The target is the bacterial sulfurtransferase TusE: MTQKKVNTGSSSGRDRYLRSIAGCDIYFDWEDFLWDPTDWTESVAIELAMELGMEGLEEVHWRVIRFMREYYFYHGRSPLNKDLKAGTKMSLMELEVLFPQGIRLGARRLAGLPNPKACL

The starting binder is a nanobody: EVQLVESGGGLVQPGGSLRLSCAASGSIRVFFRMAWYRQAPGKGRELVAGILIGDSTNYADSVKGRFTISRDNAKNTLYLQMNSLRPEDTAVYYCAFKKSPLRNSPKNTYWGQGTLVTVSS

This is the structural model for those sequences.
Amino acid sequence: MTQKKVNTGSSSGRDRYLRSIAGCDIYFDWEDFLWDPTDWTESVAIELAMELGMEGLEEVHWRVIRFMREYYFYHGRSPLNKDLKAGTKMSLMELEVLFPQGIRLGARRLAGLPNPKACL
Amino acid sequence: EVQLVESGGGLVQPGGSLRLSCAASGSIRVFFRMAWYRQAPGKGRELVAGILIGDSTNYADSVKGRFTISRDNAKNTLYLQMNSLRPEDTAVYYCAFKKSPLRNSPKNTYWGQGTLVTVSS
């Protein structure tokens, strides 16, 4: 199957790109966020974490990732910092230690959620 | 930098209890993982118990149900409550604090100097 750039007529002007990850071909945006959150699997998250230099994903990482994904699919948007604190019962400092790349480029990317800049 | 100081070790009879403390000093206040290790004479160092940021815990099988790891973030102190102590628990106990889940982070793990626990009649 031939994979091509999608020119949808969108005013965003940003293209997606395809990469092989976790044994699947998956589209990403220009900042390496998943294009389609439904393409996410735990194996994708693990491989992205390894690429970011993490030792792996521990149970506490999965608790945050799953909270973010459940929140997103229920509310139609990613949790704000206040929602993360309430839902995970962790401070923002703790979340940033847990995800050294930060909440946006670390946790949100590993959770396979859309790039927040794509909504601007 | 961080310096870790263990305390609370000593001599105790079988069936007794001890509470170990590990106080951290220095500029780092939040750690990814905090753990207790022990080393018995003639043996390698082994994990006893660990606690992750977010309070997920794990224990060596030999201490499950007898030992409890906990922390106090305000005091930057890690604890190990040791109950129902046995002679085979005799070891030097070390705390170790790991600041980041990154593989190649420099100076990622800090160790204490150890505290001796002797369980003997």

The site combines helical target residues, including V60, H61, R63, E94, V97 and L98, with the target's G53–E58 loop and P100. The binder's CDR1 and CDR2 mainly meet the helices, while CDR3 meets the loops. Numbering is sequential along each chain, without an antibody scheme. Nothing here has been assayed: all structures and effects on binding are computed.

## Mutant 1: position 54

Substituting G to E at position 54, in CDR2, is predicted to leave the binder far less able to bind. The glycine backbone hydrogen-bonds to target R63, whereas the mutant has no reliable pose. Glutamate may be too large here, despite the favorable charge of that arginine.

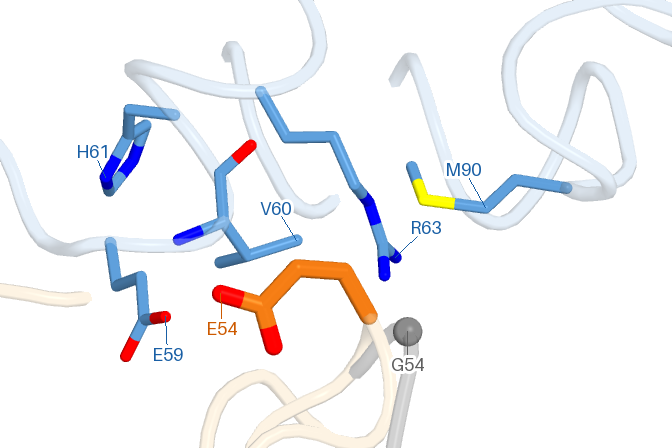
G to E at binder position 54, overlaid on the earlier pose near target E59 and R63, with the old side chain gray, the new orange and target residues blue. Here and below, any dashes link polar atoms that lie close in one sampled model; the text counts only contacts that most of the models share.

## Mutant 2: positions 30, 101 and 103

Combining V to N at position 30, P to A at position 101 and R to A at position 103 gives a severely compromised binder in the prediction. Originally, V30 in CDR1 rests against target M93, E94 and V97, while P101 and R103 in CDR3 hydrogen-bond to the target's loop. No convincing complex remains, and the substitutions' separate effects are unknown.

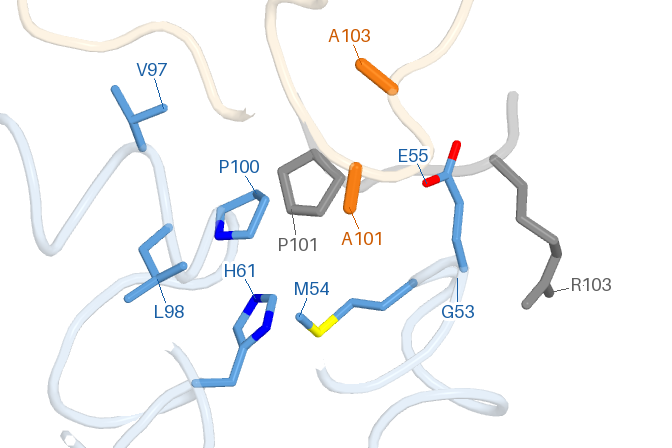
Alanines at binder positions 101 and 103, overlaid on the earlier pose near target G53, M54 and E55.

## Mutant 3: position 52

After L to F at position 52, in CDR2, the predicted affinity is higher. Both side chains lie against target E58 and V60, but the aromatic ring probably covers that surface more fully. Although binder S56 loses its hydrogen bond to target E59, this becomes the best design so far.

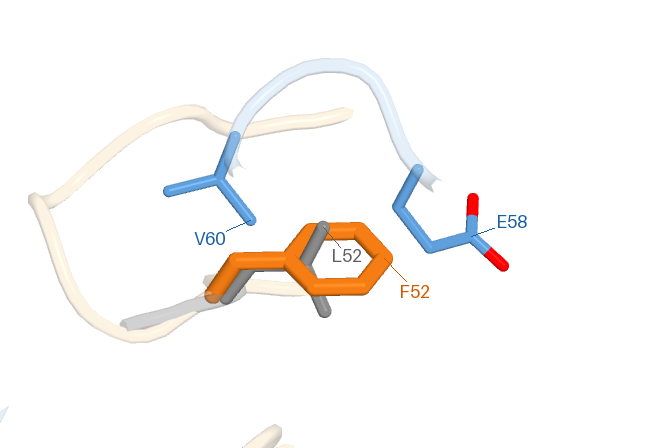
L to F at binder position 52, beside target E58 and V60.

## Mutant 4: positions 53, 54 and 101

Together, I to V at position 53, G to L at position 54 and P to I at position 101 are expected to weaken binding greatly. Binder I53 had contacted target E94, V97 and L98, and binder P101 target M54 and P100. The mutant cannot be placed with confidence. Crowding at position 54 would fit mutant 1, but is not isolated here.

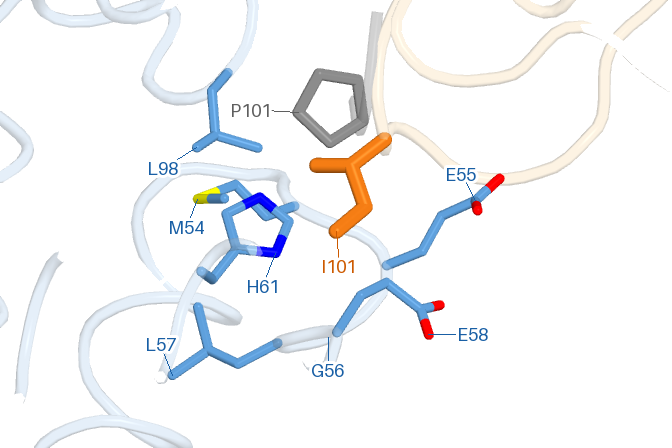
P to I at binder position 101, overlaid on the earlier pose near target M54, E55 and H61.

## Mutant 5: positions 54, 56 and 103

The mutant with G to L at position 54, S to W at position 56 and R to N at position 103 is modelled as a much poorer binder, without a dependable pose. It adds bulk in CDR2, where S56 only grazes target V60, and shortens the side chain that reaches the backbone of target M50 and M54. Any of these changes could be responsible.

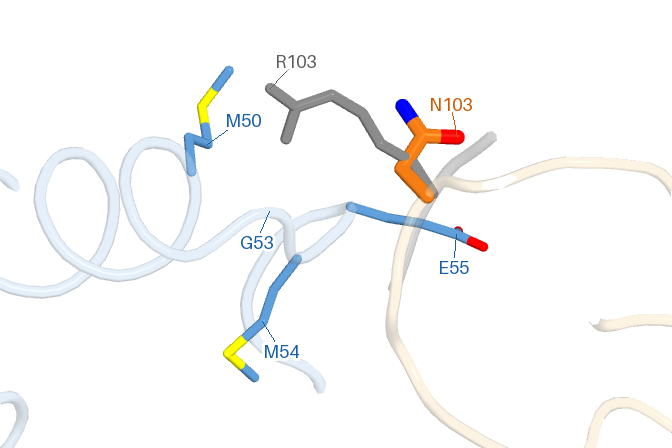
R to N at binder position 103, near target M50, G53, M54 and E55.

## Mutant 6: position 56

With S to I at position 56, the computed affinity rises. Where serine hardly reaches target V60, isoleucine packs against target E59, V60 and R63. It presumably buries the valine and the nonpolar stems of the charged residues. The substitution joins F52 in the best design so far.

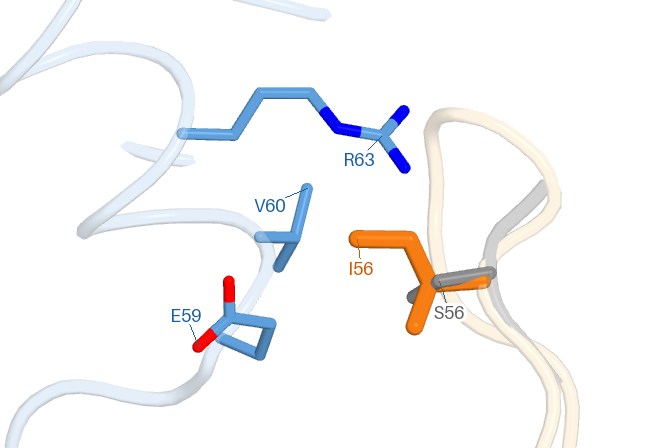
S to I at binder position 56, beside target E59, V60 and R63.

## Mutant 7: position 100

Substituting S to D at position 100, in CDR3, is predicted to leave the binder less able to bind. Serine brushes target P100, while aspartate makes no stable contact. Packing gained elsewhere, including binder F32 against target E58, does not compensate. An added negative charge may suit this acidic site poorly, though the contacts do not explain the loss.

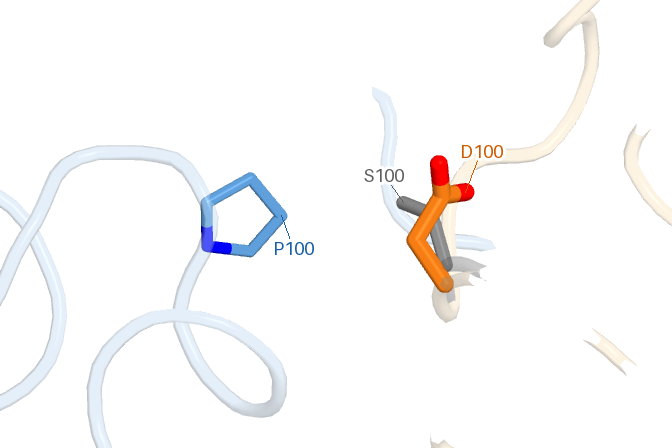
S to D at binder position 100, near target P100.

## Mutant 8: position 101

The mutant with P to Y at position 101 behaves, in the model, as a badly impaired binder. Proline sits against target M54 and P100 and shares a backbone hydrogen bond with target E55. Tyrosine yields no credible pose, suggesting that its ring does not fit.

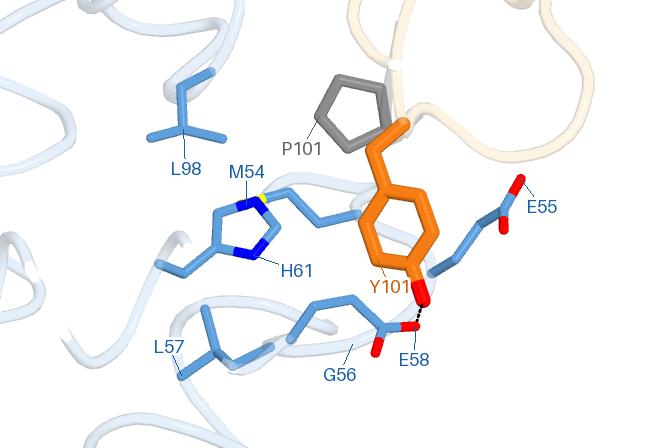
P to Y at binder position 101, near target M54, E55 and H61.

## Mutant 9: position 54

After G to A at position 54, the predicted affinity is about the same. Alanine lightly touches target R63 and M90, without glycine's hydrogen bond. Binder I53 gains packing against target V60 and L98, while framework R71 loses its salt bridge to target E94. There seems to be room for a methyl group, but glycine is retained.

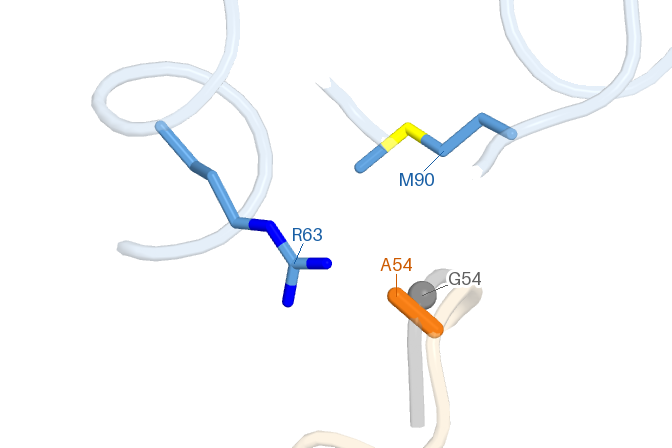
G to A at binder position 54, beside target R63 and M90.

## Mutant 10: position 102

Substituting L to R at position 102, in CDR3, is expected to leave binding essentially unchanged. Arginine keeps leucine's contact with target P100 but loses target G53, while binder R103 gains packing against target M50. Its long stem may stand in for leucine, which stays in the best design so far.

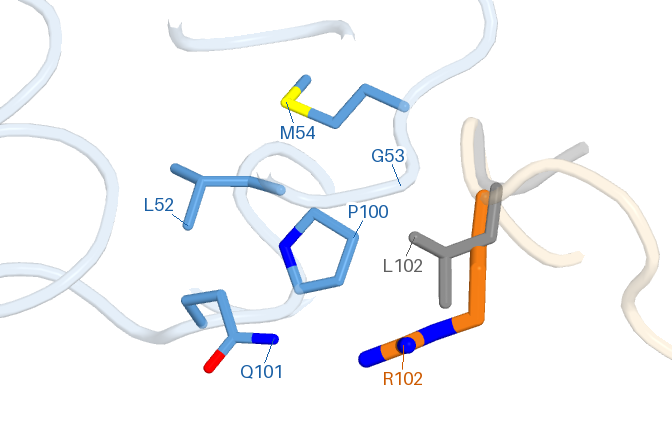
L to R at binder position 102, near target G53, M54 and P100.

## Mutant 11: positions 53, 99 and 102

Combining I to K at position 53, K to F at position 99 and L to Y at position 102 gives a far weaker predicted binder, with no trustworthy pose. Binder I53 had packed against target M90, E94 and V97, whereas K99 only skimmed target V97. Burying lysine's charge could be costly, but either new ring might also interfere.

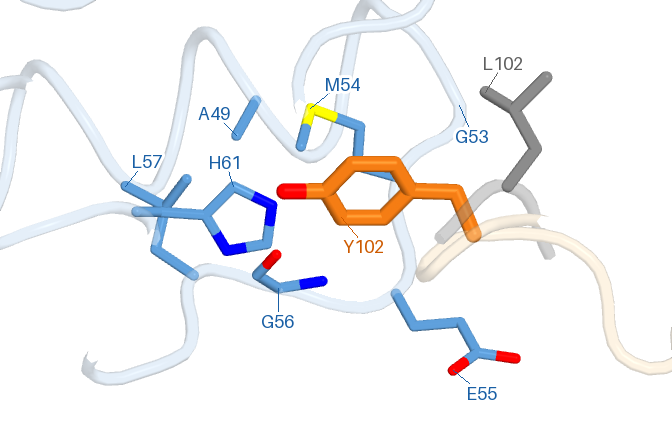
L to Y at binder position 102, overlaid on the earlier pose near target G53, M54 and E55.

## Mutant 12: positions 30, 56 and 98

After V to I at position 30, I to S at position 56 and K to R at position 98, the modelled affinity is lower. Binder I30 keeps valine's partners, and binder R98 preserves the salt bridge to target E55. Serine, however, makes only glancing contact with target V60 and R63. Reversing mutant 6 is the likeliest cause, although the other substitutions may contribute.

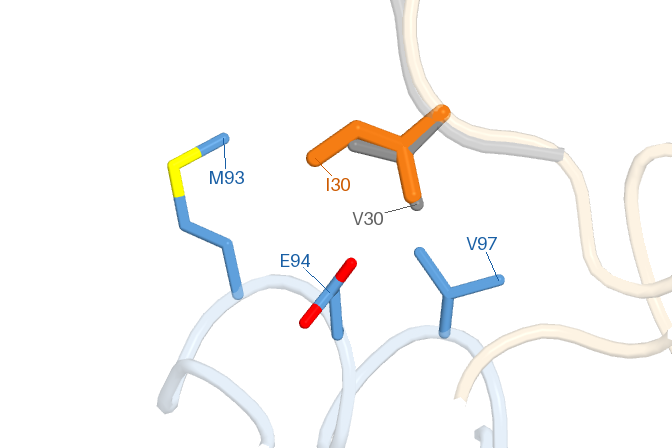
V to I at binder position 30, beside target M93, E94 and V97.

## Mutant 13: position 103

Substituting R to K at position 103 is predicted to leave the binder about as able to bind. Lysine loses the hydrogen bonds to the backbone of target M50 and M54, but keeps the backbone bond with target G53 and packing against target E55. The lost bonds therefore appear dispensable. Arginine is nevertheless carried forward.

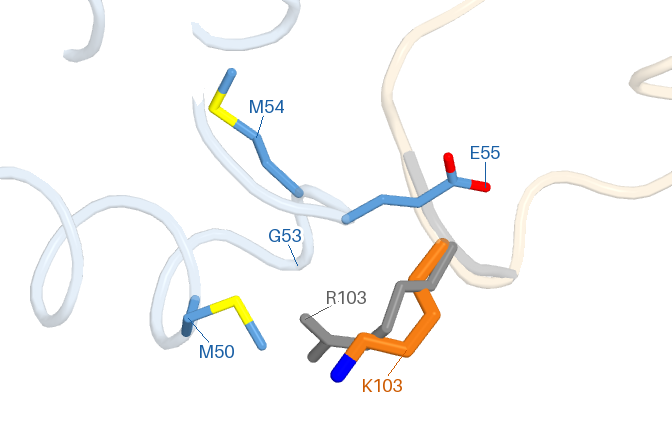
R to K at binder position 103, near target M50, G53, M54 and E55.

## Mutant 14: position 32

The mutant with F to V at position 32, in CDR1, is computed to be a greatly weakened binder. Phenylalanine packs against target H61 and L98, and with valine no clear binding pose emerges. The shorter side chain probably cannot span these residues.

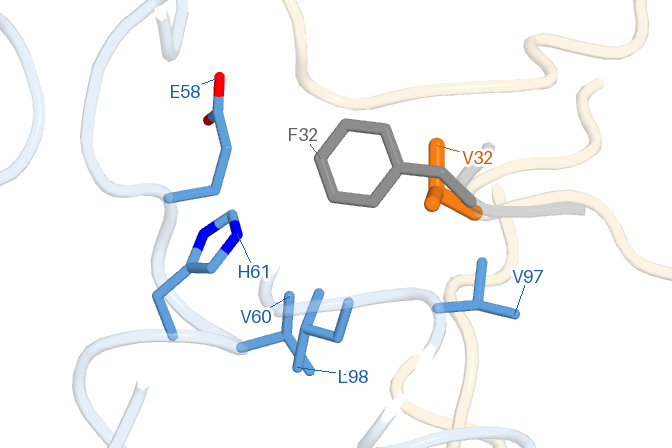
F to V at binder position 32, near target H61 and L98.

## Mutant 15: positions 30, 53 and 101

After V to I at position 30, I to V at position 53 and P to N at position 101, the predicted affinity is higher, and all are kept. Binder I30 retains the same partners, while V53 exchanges target V97 for L98. Binder N101 loses target P100, keeps its contacts with target M54 and E55, and adds hydrogen bonds to target H61 and the target's G56 backbone. These bonds could explain the gain, but no substitution is tested alone.

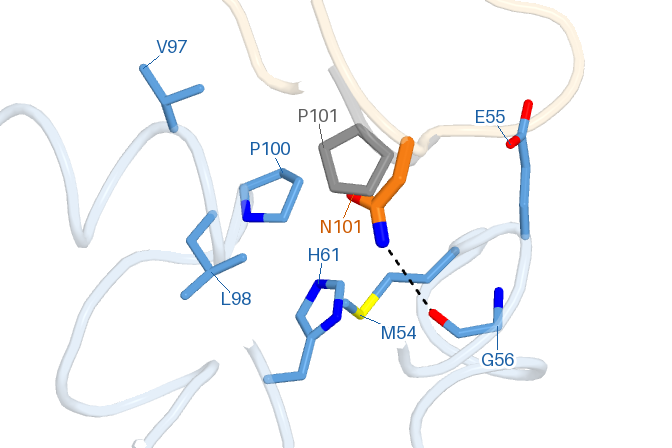
P to N at binder position 101, near target M54, E55, G56 and H61.

## What the target favors

Mutant 15 is the best design overall, with a confidently modelled interface and far better predicted binding than the start: EVQLVESGGGLVQPGGSLRLSCAASGSIRIFFRMAWYRQAPGKGRELVAGIFVGDITNYADSVKGRFTISRDNAKNTLYLQMNSLRPEDTAVYYCAFKKSNLRNSPKNTYWGQGTLVTVSS

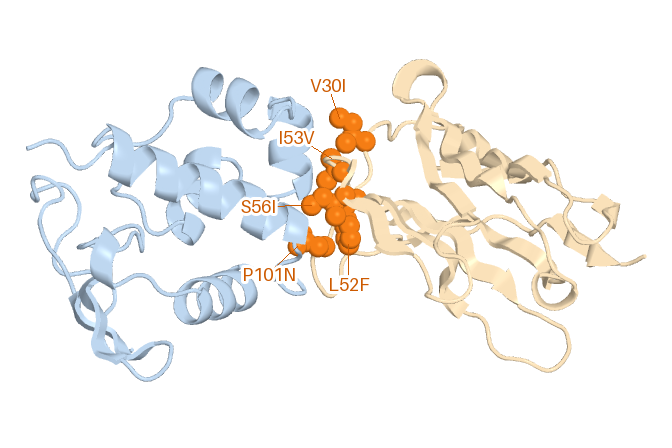
The final complex, with the target pale blue, the binder pale orange and side chains that differ from the start as orange spheres.

Against the helices, the predictions favor nonpolar binder residues: phenylalanine at 32 and 52, isoleucine at 56, and branched aliphatic side chains at 30 and 53. Against the loop, they favor a compact residue at 101, with asparagine offering hydrogen bonds, and accept leucine or arginine at 102 and arginine or lysine at 103. Binder K98 and R71 supply salt bridges to target E55 and E94, though their importance is not tested alone.

The predictions argue against shrinking binder F32, going beyond alanine at binder position 54, or placing aspartate at 100 or tyrosine at 101.